# Designing a minibinder against a Halorhabdus MC1 family protein

The target is a non-histone chromosomal MC1 family protein from Halorhabdus, or possibly one domain of it.

Target sequence: MAESESDPNEKRKFTLRFEDGSERHKFTSEWPGHAALKAARKEIDPNGFTDPETAEEENSTRLYLREIGTRKLFVYKAWTWKHNHACPECGNRRVYRRKRKDPDYRCANCKAEFDTPMDASEASEKFDLDDDENGLPDYLDEDDLTEADVTRLGRSRVPDGERLTTPEEDS

Starting binder: QKIFSDPGATYDEMIEEAMRWFIEEAGLTVSDANIARLESKVREALETVDYDKAALAIEDLAGEAVQEYKENQ

Co-folded model of the target and the binder:
Amino acid sequence: MAESESDPNEKRKFTLRFEDGSERHKFTSEWPGHAALKAARKEIDPNGFTDPETAEEENSTRLYLREIGTRKLFVYKAWTWKHNHACPECGNRRVYRRKRKDPDYRCANCKAEFDTPMDASEASEKFDLDDDENGLPDYLDEDDLTEADVTRLGRSRVPDGERLTTPEEDS
Amino acid sequence: QKIFSDPGATYDEMIEEAMRWFIEEAGLTVSDANIARLESKVREALETVDYDKAALAIEDLAGEAVQEYKENQ
């Protein structure tokens, strides 16, 4: 059959490869680092860490992202944590840090920006929140609080003799 | 351990920091003129990248630029 050419505007696809040669997931992203973030959130247990700097030091693992259709491996140090923060203005737990901004925290709910997030338990009391048995508001799954970060370590390749087990998707 | 430590860094500063990091990790000696060429290549590719994703995109772009340089030695 005639060879299939990739759509030049179509985003790249990646799979998470393990050292035993098995592969899991397919991630569509423009850059392999963004695929690594998605993989980290799915595969790395936060292990009770709530602080990203401590998680990087004590809860990091190495991830290998293979670009589907190639033998290229993109290599990242990756870590996850579950923050214990809440918005000081509305108590919502969907608070994220924007490392390149000042103030660096923002609430996804009320859009407030702040330097100092509130502790989640303090916010629950202050705003009289209706938490479930796990201490979470009804609008959250525990996984919604998992954050991930990665640092690119380099690039490698799958050796020619090893199998590539993730099939390429038809468009 | 993170490549970028300054939350207020400009794109140019992030590109320069990432380039130094990947050149060192690759064990390369690269002239100032060639570093500037690699940085310019990254800067051009970055022009279409969403600001919120810029830091990680810079890591990927600088990492690829250094890898291509190494492979073409």

Every structure and binding effect described here is computed, and none has been measured.

## 1. p.Pro7Tyr + p.Ala55Leu

The binder's Pro7, in a loop, grazes the target's Lys99 and Arg100, and its Ala55, in helix 3, grazes Arg100. This candidate is predicted to bind worse than the starting design, which remains the baseline. It has no reliable pose from which to read contacts, but two larger side chains may crowd that target loop.

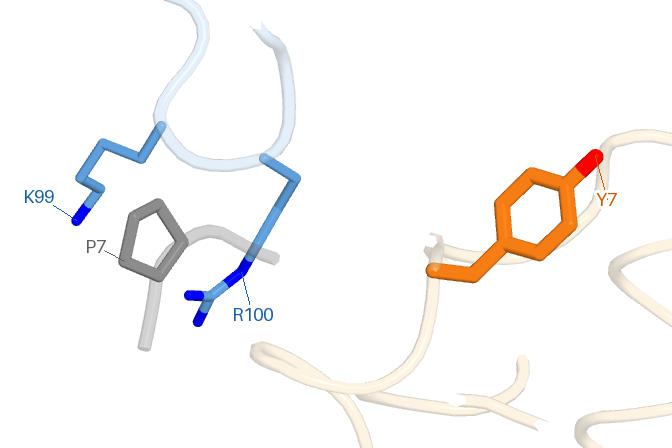
The p.Pro7Tyr substitution beside the target's Lys99 and Arg100, with the old side chain gray, the new one orange and target residues blue. Only one of the repeated predictions is pictured each time, with dashes for its possible hydrogen bonds; the discussion ignores those that don't recur across predictions.

## 2. p.Met14His + p.Glu71Tyr

Met14, in the binder's helix 1, rests against the target's Arg100, while Glu71, in helix 3, forms a salt bridge with the target's Arg155. Computed binding goes down sharply, and the binder's placement becomes uncertain. Tyrosine cannot supply the negative charge, and histidine may follow the arginine's contour less well than flexible methionine.

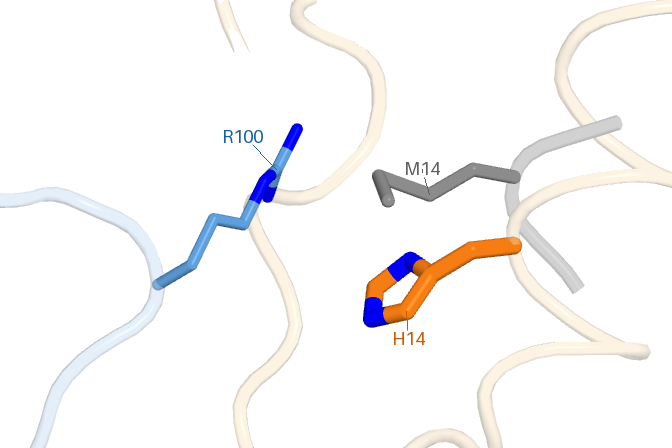
The p.Met14His substitution near the target's Arg100.

## 3. p.Glu59Lys + p.Leu61Lys

In binder helix 3, Glu59 hydrogen-bonds to the backbone of the target's Arg152, and Leu61 lies against the target's Trp31. The pair is predicted to be very harmful, leaving no dependable pose. Lysine cannot accept a hydrogen bond, and added positive charge probably suits neither an arginine's surroundings nor a hydrophobic contact.

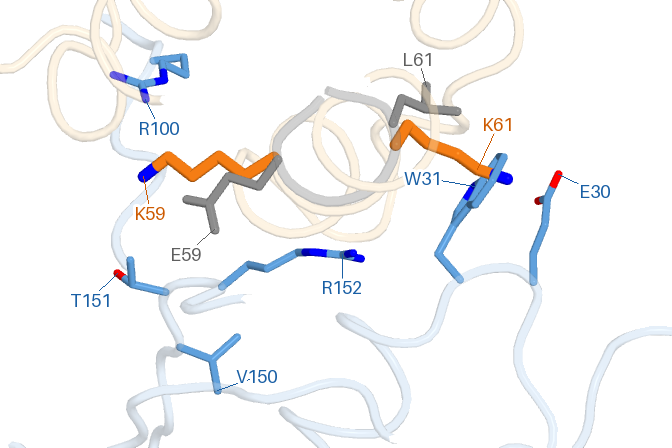
The p.Glu59Lys + p.Leu61Lys substitutions, with target residues including Trp31 and Arg152.

## 4. p.Phe4Met + p.Pro7Ser

Both binder loop residues lightly touch the target's Arg100, and Pro7 also brushes Lys99. The candidate is predicted to destabilize the complex, and its pose is unresolved. Such faint contacts explain little, though losing proline could loosen the loop.

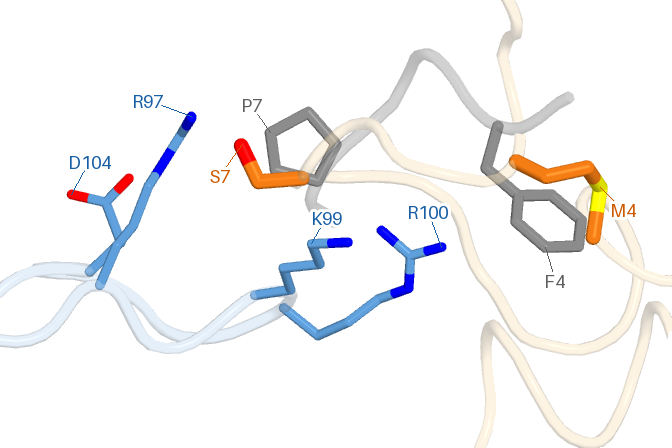
The p.Phe4Met + p.Pro7Ser substitutions near the target's Lys99 and Arg100.

## 5. p.Ile3Thr + p.Met14Val + p.Phe22Thr + p.Asp60Trp

The binder's Ile3 skims the target's Thr151 and Arg152, while Met14 leans on Arg100 and Phe22 on Arg152. Asp60, in binder helix 3, does much more: it touches the target's Trp31 and Pro32, hydrogen-bonds to Tyr76 and the Gly33 backbone, and pairs with Arg152.

Predicted binding is far worse, with no credible pose. Bulky, neutral tryptophan in that polar network is the obvious suspect, but four simultaneous substitutions prevent a firm attribution.

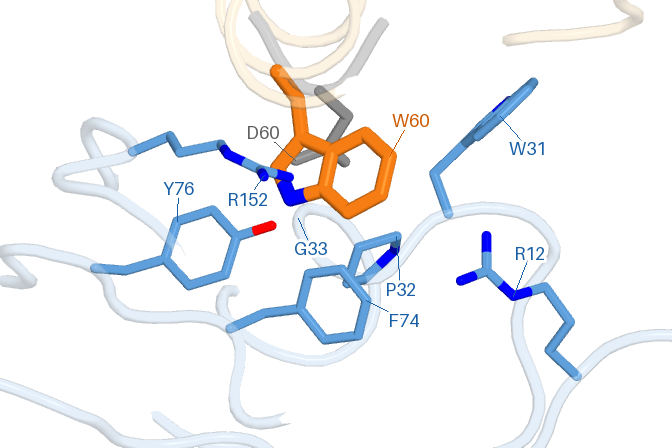
The p.Asp60Trp substitution among the target's Trp31, Gly33, Tyr76 and Arg152.

## 6. p.Asp6Tyr + p.Met14Lys

The binder's Asp6 sits in a loop just within reach of the target's Arg100, against which Met14 packs. Computed binding falls steeply, and no clear pose emerges. Removing an acid and adding a base beside an arginine probably makes the electrostatics less favorable.

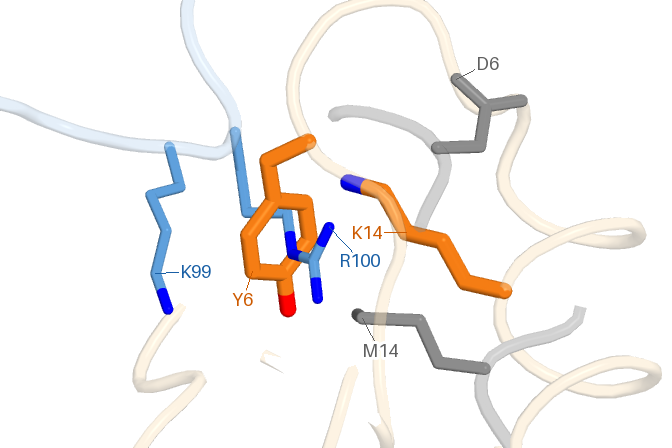
The p.Asp6Tyr + p.Met14Lys substitutions near the target's Lys99 and Arg100.

## 7. p.Pro7Leu + p.Leu56Lys

Binder Pro7 borders the target's Lys99 and Arg100. Leu56, in binder helix 3, nestles against the target's Gly33, His34, Leu37 and Val150. These substitutions are predicted to destabilize the complex severely. The pose is uncertain, but burying a charge in that largely nonpolar patch would plausibly be costly.

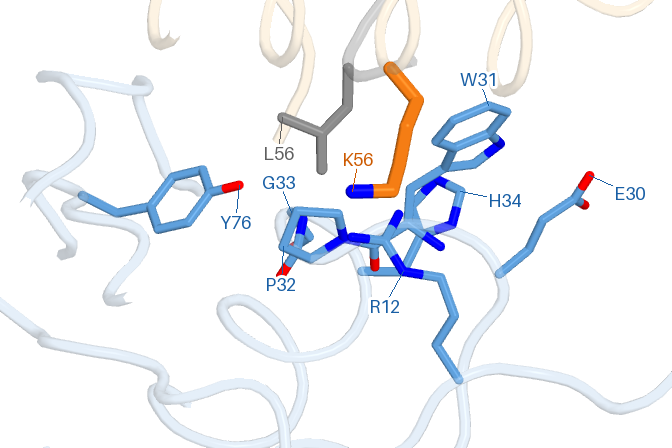
The p.Leu56Lys substitution, with target residues including Trp31, Gly33 and His34.

## 8. p.Pro7Ser + p.Glu59Gly

Here the binder's loop proline changes together with Glu59, which hydrogen-bonds to the target's Arg152 backbone. The candidate is predicted to bind much worse and finds no settled pose. Glycine removes the bonding side chain and may weaken helix 3. Candidate 4 also carries Ser7 and loses less, which points tentatively to Gly59.

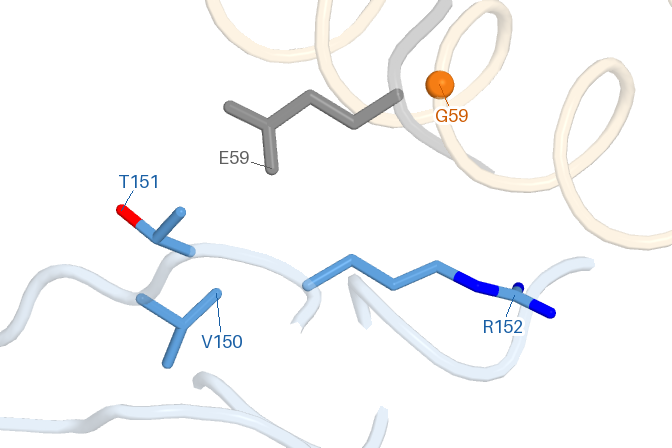
The p.Glu59Gly substitution beside the target's Val150, Thr151 and Arg152.

## 9. p.Phe22Glu + p.Ala55Tyr

Phe22, in binder helix 1, lies against the target's Arg152, and binder Ala55 only just reaches Arg100. The combination is predicted to be highly harmful, with no trustworthy pose. Glutamate might seem a good partner for arginine, but the phenyl ring may also support the binder's fold, and tyrosine may be too bulky at position 55.

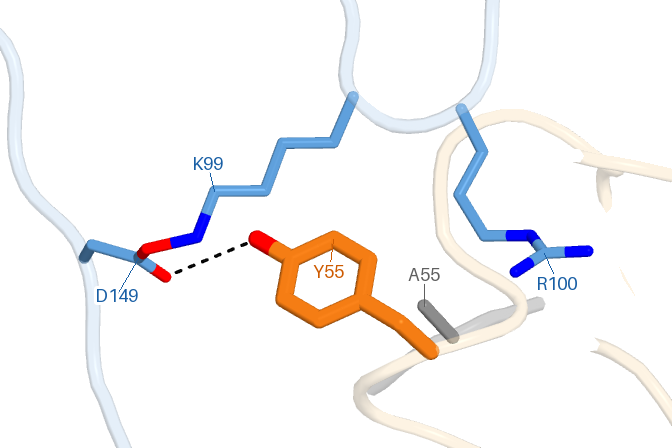
The p.Ala55Tyr substitution near the target's Lys99, Arg100 and Asp149.

## 10. p.Lys2Arg + p.Leu56Phe + p.Glu59Asp + p.Glu64Thr

The binder's Lys2 touches the target's Trp79 and pairs with Asp149, close to the like-charged Lys99. In binder helix 3, Leu56 fills the patch by the target's Leu37, Glu59 bonds to the Arg152 backbone, and Glu64 contacts Phe74 and forms salt bridges with Arg152 and Arg155.

Computed binding drops a long way, and the pose is unreliable. Threonine gives up Glu64's charge, while aspartate's shorter reach and phenylalanine's bulk could also contribute.

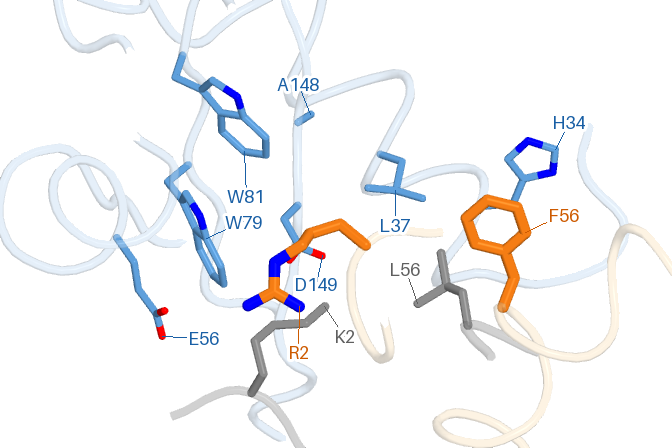
The p.Lys2Arg + p.Leu56Phe substitutions, with target residues including His34, Leu37, Trp79 and Asp149.

## 11. p.Ala55Phe + p.Ala57Thr

These alanines in binder helix 3 make glancing contact with the target's Arg100 and Trp31, respectively. Predicted binding is worse, without a convincing pose. A large, uncharged residue at position 55 again accompanies a loss, although threonine's poor helix propensity could matter too.

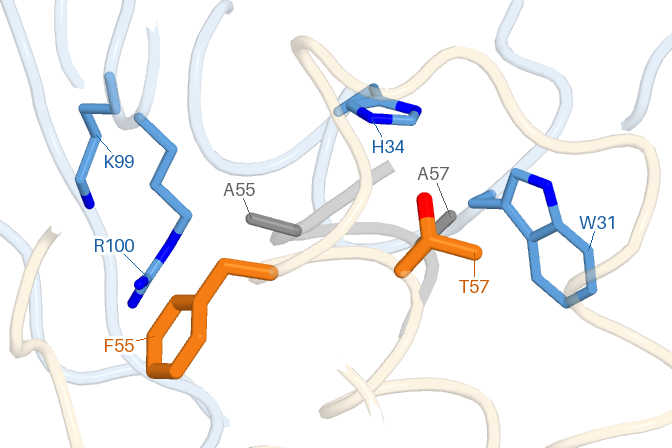
The p.Ala55Phe + p.Ala57Thr substitutions near the target's Trp31 and Arg100.

## 12. p.Pro7Ala + p.Ala45Gly

Binder Pro7 grazes the target's Lys99 and Arg100, whereas Ala45, in helix 2, makes no lasting target contact. The pair is predicted to be harmful, and the binder's position is ill defined. Both substitutions add backbone flexibility, so the cost may lie in the binder's own shape.

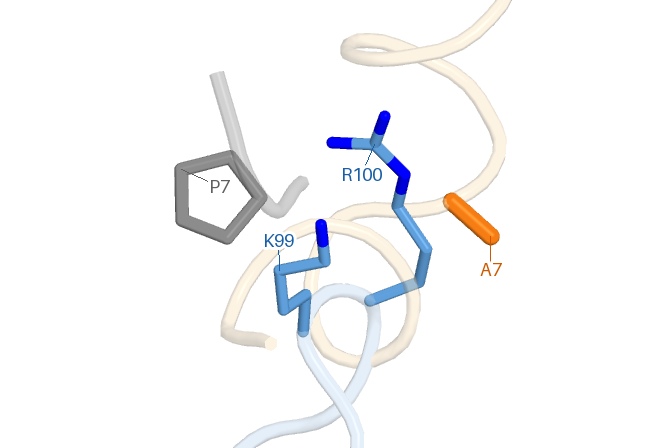
The p.Pro7Ala substitution beside the target's Lys99 and Arg100.

## 13. p.Glu16Lys + p.Glu25Lys + p.Glu47Lys + p.Lys53Leu

The three glutamates, in binder helices 1 and 2, have no persistent target contacts. Lys53, in helix 3, rests on the target's His34. Computed binding goes up substantially, and this candidate replaces the starting design as the baseline.

Leu53 keeps the His34 contact, Lys25 hydrogen-bonds to the target's Leu153 backbone, and Lys16 and Lys47 remain uninvolved. Elsewhere, binder Lys2 gains a salt bridge with the target's Glu56, and binder Leu56 loses touch with His34. Leucine may suit the histidine's surroundings better than a charged lysine, but no substitution is tested alone.

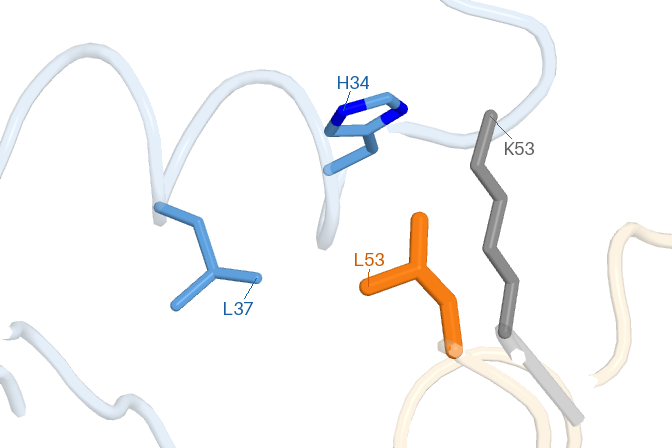
The p.Lys53Leu substitution next to the target's His34 and Leu37.

## 14. p.Ala9Pro + p.Glu68Ala

Ala9, in a binder loop, brushes the target's Arg100, while Glu68, in helix 3, has no regular partner on the target. The candidate is predicted to bind far worse than the new baseline.

Neither new residue holds a target contact, and the pose shifts. Binder Asp52 picks up the target's Lys99 backbone and Arg100, and the Leu53 backbone bonds to His34. However, binder Pro7 loses its backbone hydrogen bond to Arg100, Met14 leaves that arginine, and Lys2 loses its new salt bridge. Proline may be reshaping the loop.

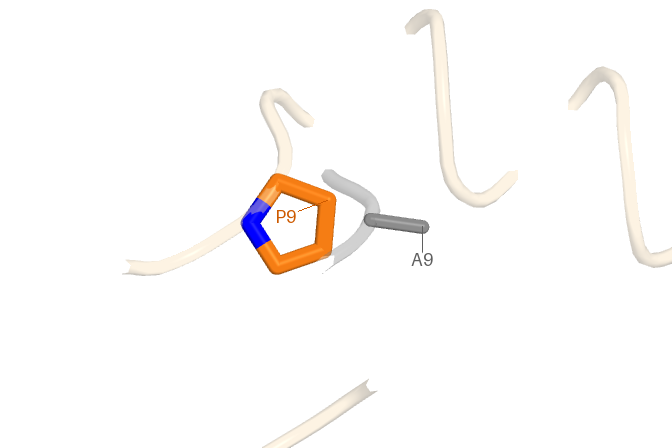
The site of p.Ala9Pro, with no target residue close enough to be drawn.

## 15. p.Phe22Pro + p.Thr48Glu

Binder Phe22 packs against the target's Arg152, and Thr48, in helix 2, lightly touches the target's Glu30. The substitutions are predicted to destabilize the complex greatly. The binder adopts a different pose, with Pro22 out of contact and Glu48 bonded backbone to backbone with the target's Lys99. Proline probably disrupts helix 1, and Glu30 may repel the new acid.

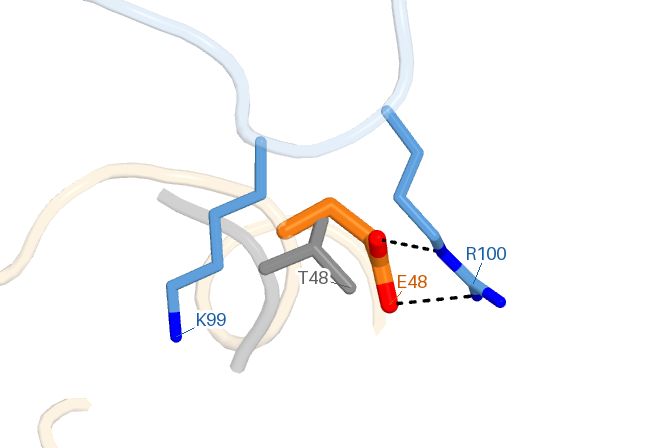
The p.Thr48Glu substitution near the target's Lys99 and Arg100.

## 16. p.Val49Ala + p.Ala57Asp + p.Asp60Asn + p.Glu64Pro

Val49, in a binder loop, touches the target's Trp31, while Ala57 has no stable contact in this baseline. Binder Asp60 engages the target's Pro32, Gly33, Tyr76 and Arg152, and binder Glu64 engages Phe74, Arg152 and Arg155.

Computed binding plunges, and no firm pose remains. Likely causes include neutralizing two acids that face arginines and putting proline inside helix 3.

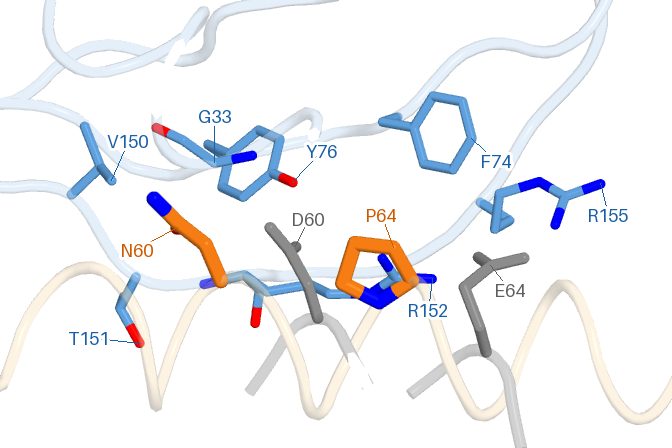
The p.Asp60Asn + p.Glu64Pro substitutions near the target's Phe74, Tyr76, Arg152 and Arg155.

## 17. p.Gln67Glu + p.Glu68Asp

Toward the end of binder helix 3, Gln67 lies against the target's Arg155, and Glu68 has no consistent contact. This pair is predicted to be helpful and joins candidate 13's substitutions in the baseline.

Binder Glu67 still packs against Arg155 and now forms salt bridges with both it and Arg152, while Asp68 also pairs with Arg155. Better charge matching is the likely explanation. Meanwhile, binder Thr48 gains a hydrogen bond to the target's Glu30, and Leu53 and Leu56 reach Trp31. Three binder-to-target contacts disappear: Lys2 with Glu56, Leu56 with Gly33, and Glu59 with Thr151.

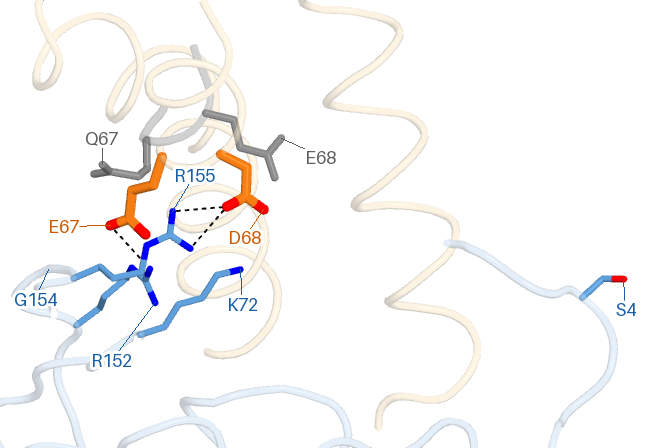
The p.Gln67Glu + p.Glu68Asp substitutions beside the target's Arg152 and Arg155.

## 18. p.Lys2Arg + p.Ala55Glu

Neither the binder's Lys2 nor its Ala55 holds a steady target contact in the current baseline. The candidate is predicted to bind better, and both substitutions are kept.

Glu55 forms a salt bridge with the target's Arg100, binder Leu53 regains contact with His34, and Arg2 stays unengaged. The contacts point to Glu55, though it is not tested alone. It offers Arg100 a complementary charge, which the leucine, tyrosine and phenylalanine tried here could not.

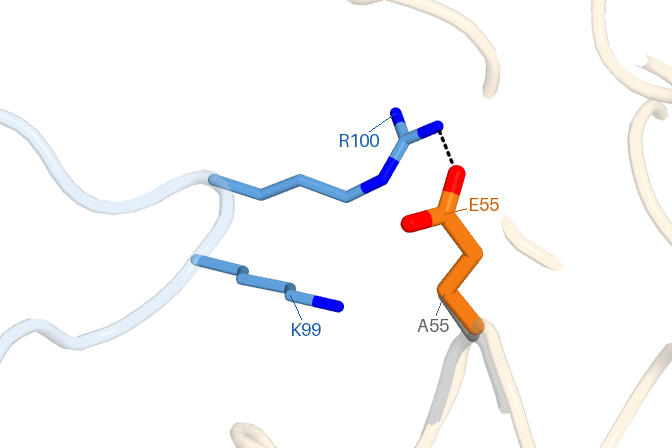
The p.Ala55Glu substitution near the target's Lys99 and Arg100.

## What the predictions favor

Candidate 18 is the best overall, carrying the substitutions from candidates 13, 17 and 18. It is predicted to bind far better than the starting design, with a confidently modelled interface.

Final binder: QRIFSDPGATYDEMIKEAMRWFIEKAGLTVSDANIARLESKVREALKTVDYDLAELAIEDLAGEAVEDYKENQ

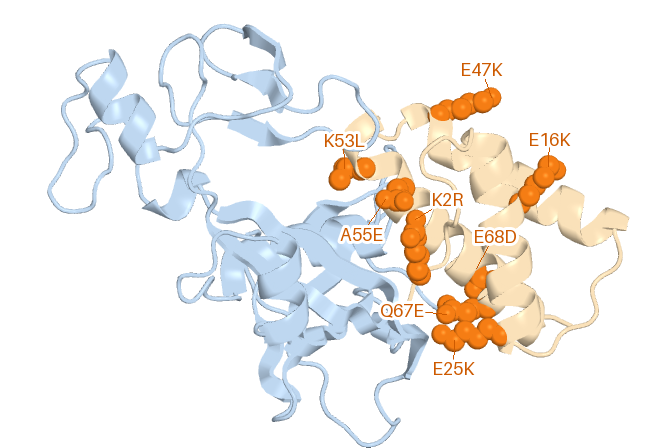
The final complex, with the target pale blue, the binder pale orange and side chains that differ from the start shown as orange spheres.

The predictions favor a binder whose helix 3 presents acids to the target's arginines. Binder Glu55 pairs with Arg100, Glu64 with Arg12 in the final pose, and Glu67, Asp68 and Glu71 with Arg155. Binder Glu59, Asp60 and Glu67 gather around Arg152, with Asp60 also hydrogen-bonding to Tyr76 and the Gly33 backbone.

They also favor modest hydrophobic side chains beside those acids. Binder Val49, Leu53, Leu56, Ala57 and Leu61 cover the target's Trp31, with Leu53 extending to His34 and Leu56 to Leu37 and Val150. Binder Pro7, Met14 and Tyr51 hold the Arg100 loop, and every candidate replacing Pro7, Met14 or Phe22 fares worse.

The changes to avoid appear to be lysine at binder positions 14, 56, 59 or 61, large uncharged residues at 55, loss of the interface acids, and proline or glycine within helices. Since every candidate combines substitutions, these preferences remain inferences about the individual positions.